The target is the sulfur carrier subunit of bacterial molybdopterin synthase, a small protein that supplies sulfur for making the molybdenum cofactor.

Target sequence: MQIQLFATYRDIVNAKTVDVPVTESMTTIKELLQSLINLFPAFQKELFLDETQLSLKPHVHIFVNGRNIIHLQGLNTPFTFKDEIALIPPVGGG

The binder is a nanobody of 118 residues, numbered sequentially along its chain rather than by an antibody scheme.

Starting binder: QVQLVESGGGLVQAGGSLRLSCAASGSTISTFDMGWYRQAPGKERELVAAIDPDGDLTYYADSVKGRFTISRDNAKNTVYLQMNSLKPEDTAVYYCAAYDLITKAYYWGQGTQVTVSS

Predicted complex (target, then binder):
């Protein structure tokens, strides 16, 4: 599953995109982000308030087909291989 | 210190077009991620479009896909937003934003008003 990366998130990966391994049982953004963190542990503190992974940091914007998941189902937002997924901070991680 | 100055805003009828420009000074933007954001009164600032340094990677908010086009001209140190088929809900202050991938600095413009009347 490809994720597009802008600004500070690009610095973590050193690339414009990242291919995140997913299984057929992975259906939500939360599970996708857990797989991303397995590849790049630095995303844990950039994306989540704490190690529980229950809540994103306030300025983390994750988009599915051009819609911020805050306007969808949040971390429980479903995804498919057809979806255009991006991490684009409004002002960056700082 | 990089400065971003937006221009091209104004009053336009629904269905019309505008082209916004974001002129950068103080540094070349050739290594910057660039974006357009907008903020309507009483609402949070939201993404409109983003573009990578080479122009190869673009991303659009769902609400503007197919109507708006982000582009850049690194030789002119300028980013553009072509806005077609404008709707009253597009009324907002439009901000240019930049992220310098080398220095890791963020920059914002002062904004330009776009008003779309029915």
């Amino acid at each position: 599953m490809q994720i597009q990366l802008f600004a500070t998130y690009r610095d973590i990966v050193n690339a414009k995109t990242v291919d995140v391994p997913v299984t057929e049982s992975m259906t939500t953004i939360k599970e996708l982000l857990q797989s991303l963190i397995n590849l790049f542990p630095a995303f844990q503190k950039e994306l989540f308030l704490d190690e529980t992974q229950l809540s994103l940091k306030p300025h983390v914007h994750i988009f599915v087909n051009g819609r911020n998941i805050i306007h969808l189902q949040g971390l429980n937002t479903p995804f498919t291989f057809k979806d255009e997924i991006a991490l684009i901070p409004p002002v960056g991680g700082g | 210190q990089v400065q971003l100055v937006e221009s091209g805003g104004g009053l336009v009828q629904a269905g019309g077009s505008l082209r916004l420009s974001c002129a950068a000074s103080g540094s070349t933007i050739s290594t910057f991620d660039m974006g357009w954001y907008r903020q309507a009164p009483g609402k949070e600032r939201e993404l409109v479009a983003a573009i990578d340094p080479d122009g190869d990677l673009t991303y659009y908010a769902d609400s503007v896909k197919g109507r708006f086009t982000i582009s850049r001209d690194n030789a002119k140190n300028t980013v553009y937003l072509q806005m077609n088929s404008l709707k009253p809900e597009d009324t907002a202050v439009y901000y240019c934003a930049a992220y310098d991938l080398i220095t890791k600095a963020y920059y914002w413009g002062q904004g330009t008003q776009v008003t779309v009347s029915s």

The site on the target includes a hydrophobic patch (Phe6, Phe63, Ala86, Ile88), the charged residues Arg10, Asp11 and Lys16, and the tail from Pro89 onward. All structures and outcomes here come from computer prediction, not measurement. Each step makes one change to the parent, the best design up to that point.

## Step 1: Pro53

Problem: The binder's Pro53, in CDR2, only grazes target Arg10. How would changing proline 53 to aspartate alter the interaction?

Solution: It is predicted to strengthen it greatly, and this design becomes the parent. Asp53 forms a salt bridge with Arg10. The gain probably comes from placing a negative charge beside a positive one that proline could not pair with.

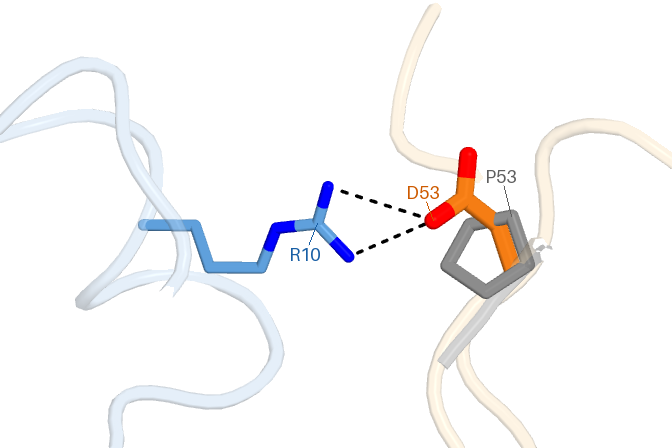
Proline 53 to aspartate beside target Arg10, with the old side chain gray, the new one orange and target residues blue. These views use one predicted model apiece and draw its polar contacts as dashes; the text counts only contacts that most of the models share.

## Step 2: Ala97

Problem: The binder's Ala97, in CDR3, rests against target Val91. Would alanine 97 to histidine tighten the grip?

Solution: No, the predicted grip weakens, and the parent stays. His97 finds no steady partner, and binder Tyr106 loses target Ala7 and Val91. The larger, polar ring may unsettle the packing around the target's tail.

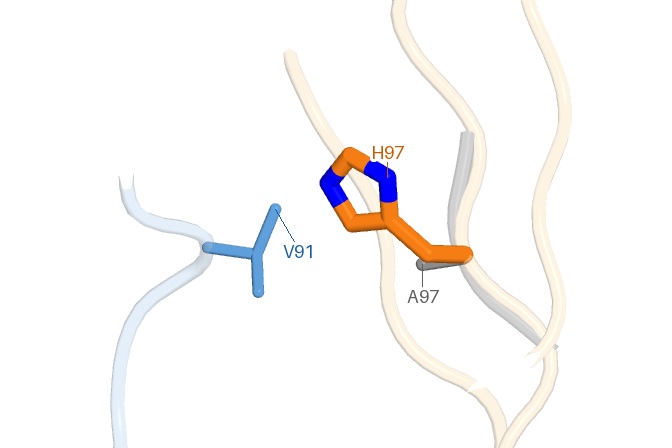
Alanine 97 to histidine, with target Val91.

## Step 3: Lys104

Problem: The binder's Lys104, in CDR3, lies against target Asp11 and forms a salt bridge with it. Is binding gained or reduced with lysine 104 to tyrosine?

Solution: Sharply reduced, in the prediction, so the change is dropped. Tyr104 still touches Asp11 but has no positive charge to offer, which likely explains the loss. Binder Tyr106 also leaves target Ala7, while binder Asp53 gains a salt bridge to target Lys16.

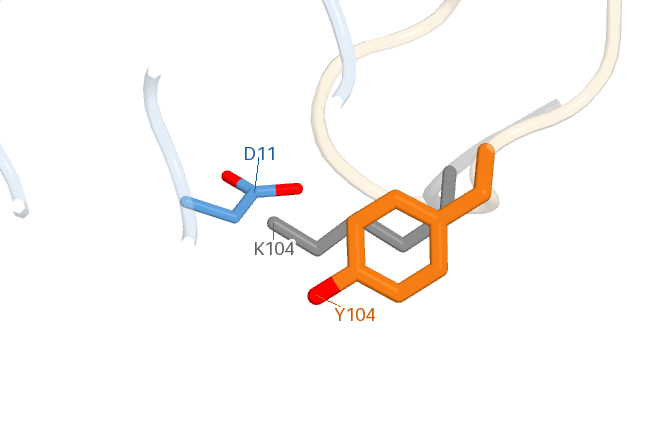
Lysine 104 to tyrosine, with target Asp11.

## Step 4: Tyr99

Problem: The binder's Tyr99, in CDR3, covers target Ala7 and Thr8 and hydrogen-bonds to Asp11. Would tyrosine 99 to histidine count as affinity-maturing?

Solution: No, predicted affinity erodes badly, and Tyr99 stays. His99 keeps only the Ala7 contact, although binder Asp53 picks up a salt bridge to target Lys16. Histidine can form hydrogen bonds, but it seems too short to reach Asp11 from here.

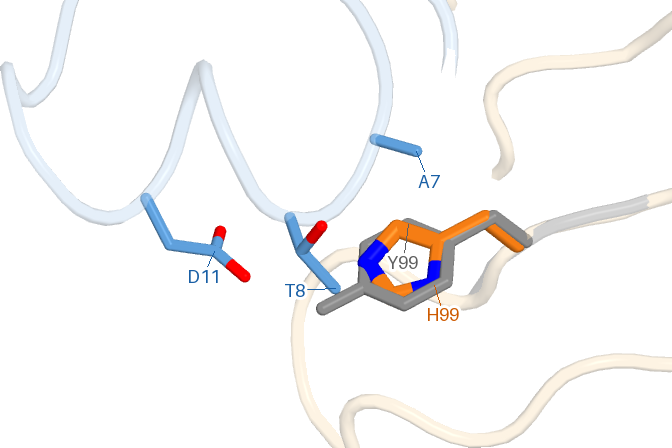
Tyrosine 99 to histidine, with target Ala7, Thr8 and Asp11.

## Step 5: Leu101

Problem: The binder's Leu101, in CDR3, leans on target Arg10. Does leucine 101 to glutamine compromise binding?

Solution: Yes, modelled binding suffers, and the parent is kept. Gln101 still meets Arg10, but binder Asp56 loses its salt bridge to target Lys16. Leucine may better suit the hydrocarbon stem of arginine, though the contacts leave the cause uncertain.

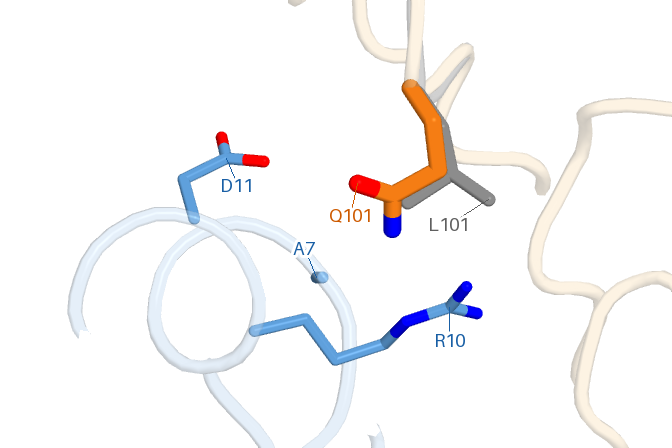
Leucine 101 to glutamine, with target Ala7, Arg10 and Asp11.

## Step 6: Lys104

Problem: The binder's Lys104 pairs its charge with target Asp11. How would lysine 104 to glutamine affect the interaction?

Solution: It is expected to weaken it greatly, so lysine stays. Gln104 hardly reaches Asp11. As with tyrosine, the salt bridge is gone, suggesting that a neutral polar group is a poor substitute for the charge.

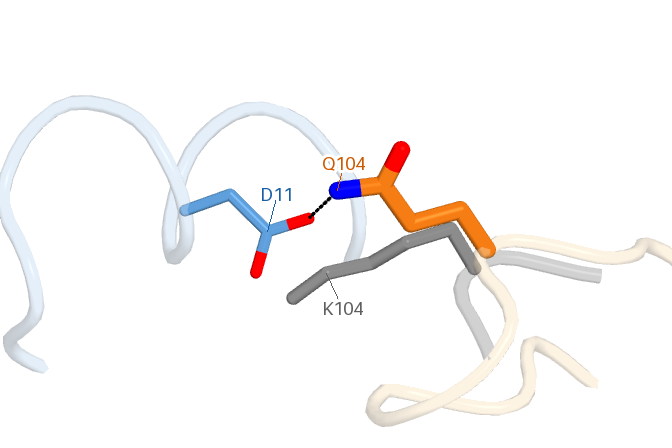
Lysine 104 to glutamine, with target Asp11.

## Step 7: Tyr99

Problem: The binder's Tyr99 sits over target Ala7 and Thr8, hydrogen-bonded to Asp11. Would tyrosine 99 to leucine strengthen the hold?

Solution: No, the predicted hold is far weaker, and the change is discarded. The binder cannot be placed reliably, so there are no new contacts to interpret. Together with histidine, this suggests that the position needs both tyrosine's reach and its hydroxyl.

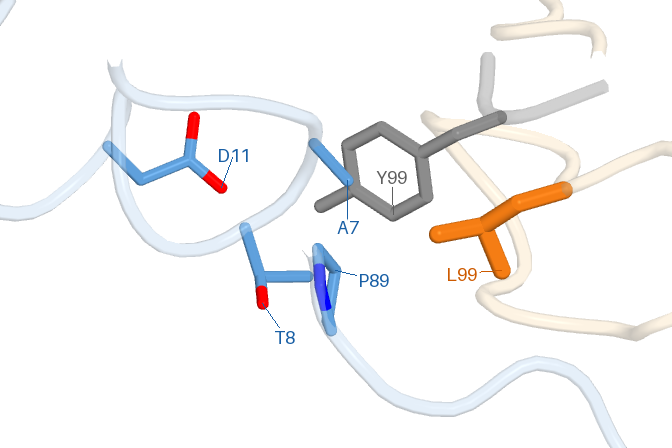
Tyrosine 99 to leucine, with target Ala7, Thr8, Asp11 and Pro89.

## Step 8: Leu57

Problem: The binder's Leu57, in CDR2, contacts target Phe6 and Lys16. Is binding gained or reduced with leucine 57 to tyrosine?

Solution: Predicted binding is much reduced, and the parent stands. Tyr57 leaves those partners to touch and hydrogen-bond with target Gln4. Binder Leu47 and Asp52 gain contacts, but binder Tyr59 loses its hydrogen bonds to the backbone of target Asn65 and Gly66. The bulkier ring seems to shift the binder at a cost the new contacts cannot repay.

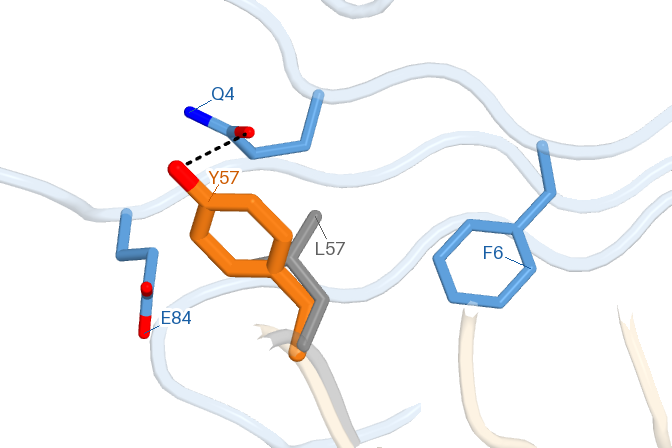
Leucine 57 to tyrosine, with the old binder laid onto the new pose and target Gln4, Phe6 and Glu84 shown.

## Step 9: Tyr59

Problem: The binder's Tyr59, in CDR2, lies across the target's hydrophobic patch, Gln4, Gly66 and Glu84, and hydrogen-bonds to the backbone of Asn65, Gly66 and Glu84. Would tyrosine 59 to phenylalanine mature affinity?

Solution: No, computed affinity falls, and the change is not kept. Phe59 retains the patch and Gly66 but loses Gln4, Glu84 and the hydrogen bonds. A ring in this spot may need its hydroxyl to satisfy the nearby backbone.

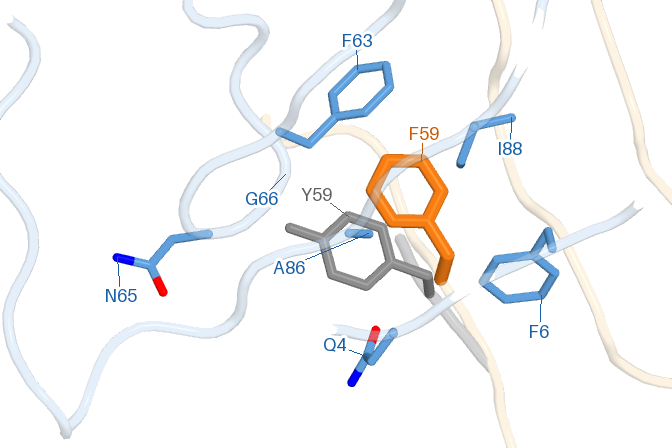
Tyrosine 59 to phenylalanine, with target Gln4, Phe6, Phe63, Asn65, Gly66, Ala86 and Ile88.

## Step 10: Tyr106

Problem: The binder's Tyr106, in CDR3, touches target Ala7, Thr8 and Val91. Does tyrosine 106 to glutamine compromise binding?

Solution: No, predicted binding is about the same, and with no clear gain the parent stays. Gln106 keeps Val91 and hydrogen-bonds to the backbone of target Gly92. That bond may offset the lost contact with Ala7 and Thr8.

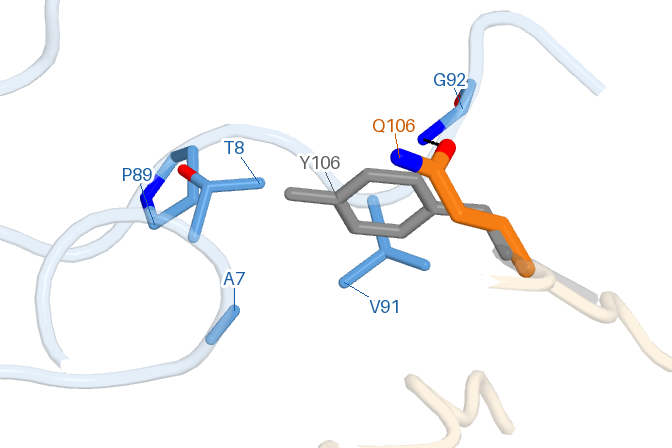
Tyrosine 106 to glutamine, with target Ala7, Thr8, Pro89, Val91 and Gly92.

## Step 11: Ala50

Problem: The binder's Ala50, in CDR2, sits against target Phe6. How would alanine 50 to tyrosine change the interaction?

Solution: It is predicted to weaken it severely, so alanine remains. Tyr50 reaches target Phe6, Ile88 and Pro89, and binder Asp53 gains a salt bridge to target Lys16. However, binder Tyr106 trades target Ala7 and Val91 for Pro89. The ring probably crowds a space that alanine already fits.

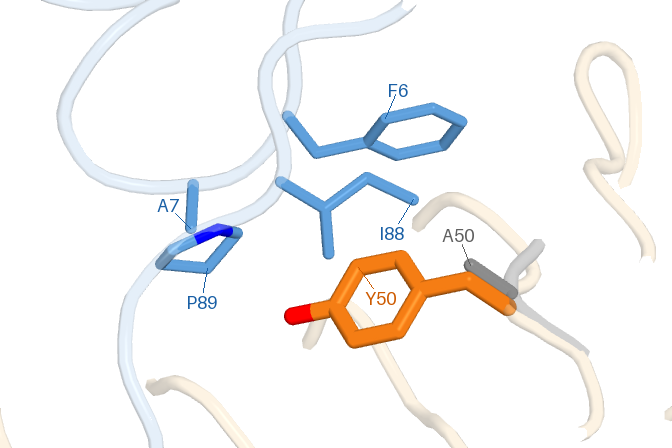
Alanine 50 to tyrosine, with target Phe6, Ala7, Ile88 and Pro89.

## Step 12: Lys104

Problem: The binder's Lys104 extends to target Asp11 in a salt bridge. Would lysine 104 to serine improve the grip?

Solution: No, the modelled grip loosens, and the parent holds. Ser104 only brushes Asp11. All three neutral replacements lose the salt bridge, the likely shared cause, but the contacts do not show why serine costs less than the others.

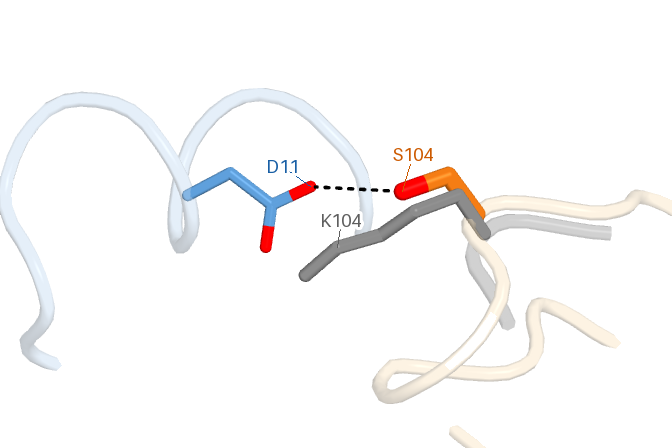
Lysine 104 to serine, with target Asp11.

## Step 13: Tyr59

Problem: The binder's Tyr59 spans the target's hydrophobic patch and hydrogen-bonds to the backbone of Asn65, Gly66 and Glu84. Is binding gained or reduced with tyrosine 59 to glutamine?

Solution: Gained, according to the prediction, and this design, which also carries Asp53, becomes the parent. Gln59 keeps Phe6, Phe63, Ala86 and Ile88 without those hydrogen bonds.

The binder's framework contacts shift too. Its Glu44 now touches and hydrogen-bonds to target His59, and its Leu47 reaches target His61. Its Asp62 leaves target Gly66, and its Lys65 loses a salt bridge to target Glu84. Phenylalanine also gave up the hydrogen bonds at position 59 yet fared worse, so the benefit may come from a slimmer, flexible side chain letting the binder resettle.

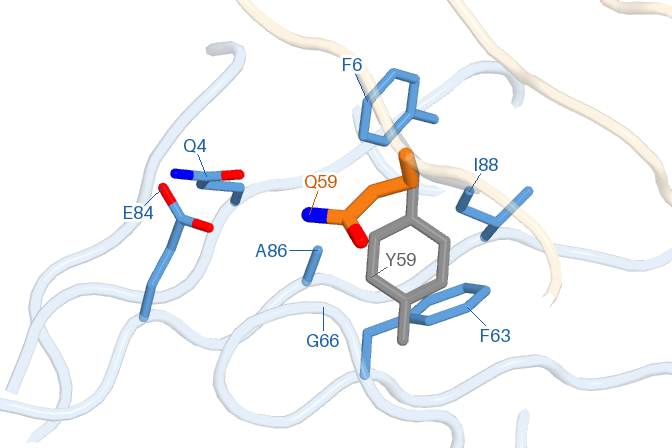
Tyrosine 59 to glutamine, with the old binder laid onto the new pose and target Gln4, Phe6, Phe63, Gly66, Glu84, Ala86 and Ile88 shown.

## Step 14: Ile51

Problem: The binder's Ile51, in CDR2, has only glancing contact with target Phe6. Would isoleucine 51 to phenylalanine be an affinity-maturing change?

Solution: No, expected affinity drops steeply, and isoleucine stays. Phe51 engages Phe6 no better. Binder Leu47 loses target Ile88, and binder Ala50 loses Phe6. The salt bridges also reshuffle: binder Asp52 gains target Arg10, while Asp53 replaces Asp56 at target Lys16. The added bulk may distort CDR2.

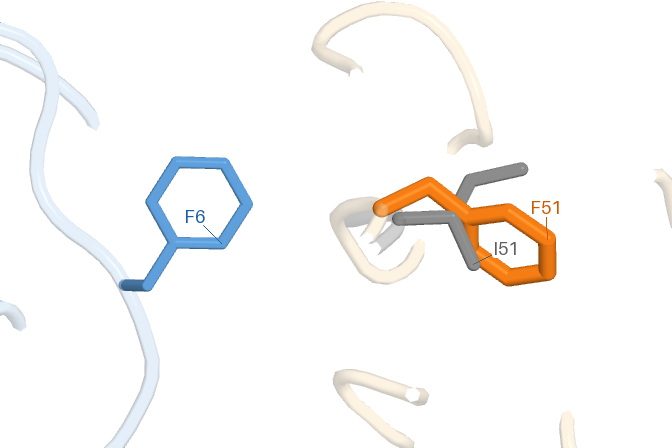
Isoleucine 51 to phenylalanine, with target Phe6.

## Step 15: Asp33

Problem: The binder's Asp33, in CDR1, touches target Ala7, hydrogen-bonds to its backbone and forms a salt bridge with Arg10. Does aspartate 33 to tyrosine compromise binding?

Solution: Yes, predicted binding is badly compromised, and the change is dropped. No dependable arrangement of the complex emerges. Tyrosine removes the charge and adds bulk, and either could be responsible.

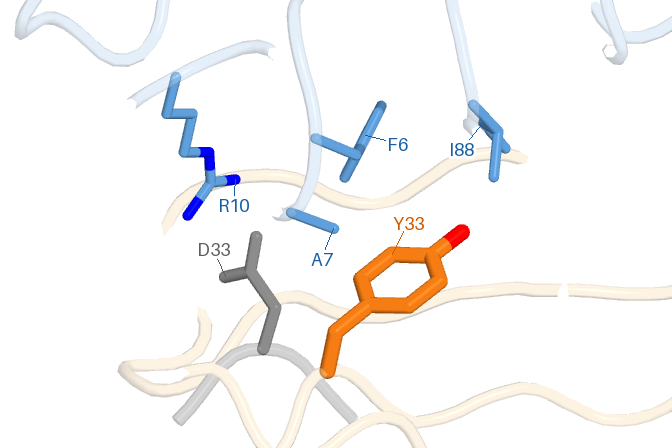
Aspartate 33 to tyrosine, with target Phe6, Ala7, Arg10 and Ile88.

## Step 16: Tyr106

Problem: In the current parent, the binder's Tyr106 contacts target Thr8, Val91 and Gly92. How would tyrosine 106 to methionine alter the interaction?

Solution: It is computed to weaken it greatly, so the parent is kept. The binder's position becomes too uncertain to assign contacts. Methionine may fall short because it offers neither tyrosine's broad ring nor glutamine's hydrogen bonding.

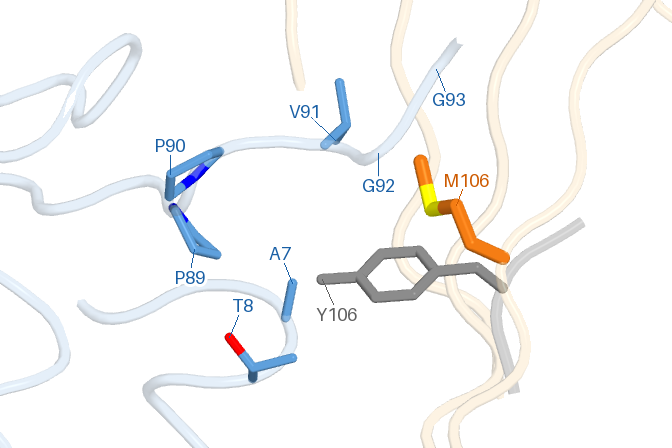
Tyrosine 106 to methionine, with target Ala7, Thr8 and Pro89 through Gly93.

## Step 17: Tyr106

Problem: The binder's Tyr106 lies between target Thr8 and the tail residues Val91 and Gly92. Would tyrosine 106 to serine strengthen the grip?

Solution: No, the predicted grip is much weaker, and tyrosine remains. Ser106 only skims Gly92, probably being too short to fill the space or bond as glutamine did. Glutamine was tried in an earlier parent, so that comparison is indirect.

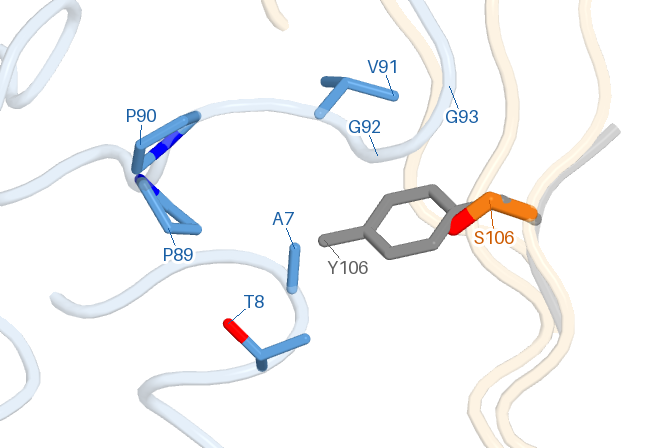
Tyrosine 106 to serine, with target Ala7, Thr8 and Pro89 through Gly93.

## The final design

The best design overall comes from step 13 and carries proline 53 to aspartate and tyrosine 59 to glutamine. It is predicted to bind far better than the starting binder, with a confidently modelled interface.

Final binder: QVQLVESGGGLVQAGGSLRLSCAASGSTISTFDMGWYRQAPGKERELVAAIDDDGDLTQYADSVKGRFTISRDNAKNTVYLQMNSLKPEDTAVYYCAAYDLITKAYYWGQGTQVTVSS

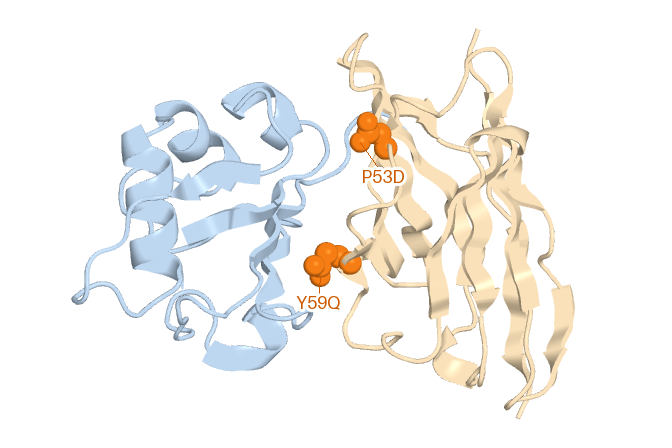
The whole final complex, with the target pale blue, the binder pale orange and the side chains that differ from the start as orange spheres.

## What this target wants

The predictions favor matching the target's charges. Its Arg10 pairs with binder Asp33 and Asp53, and its Lys16 with binder Asp52, Asp54 and Asp56. Leucine at binder position 101 does better against Arg10 than glutamine. Target Asp11 is best served by binder Tyr99, with its hydrogen bond, and Lys104. That lysine outperformed every neutral replacement in the earlier parent, although in the final model it touches Asp11 without a salt bridge.

Over the target's hydrophobic patch, the predictions favor modestly sized binder side chains: Leu47, Ala50, Leu57 and Gln59. The target's tail lies against binder Tyr37, Tyr106 and Trp108. Position 106 seems to need a broad ring or a polar side chain long enough to reach the tail's backbone. Binder Glu44, Asp62 and Lys65 add polar contacts from the framework, though these positions were not varied.

The changes to avoid, by these predictions, are bulky rings at binder positions 33, 50, 51, 57 and 97, shorter side chains at 99, neutral ones at 104, phenylalanine at 59, and methionine or serine at 106. Extra contacts at a changed residue are no assurance of a better design when its neighbors lose theirs.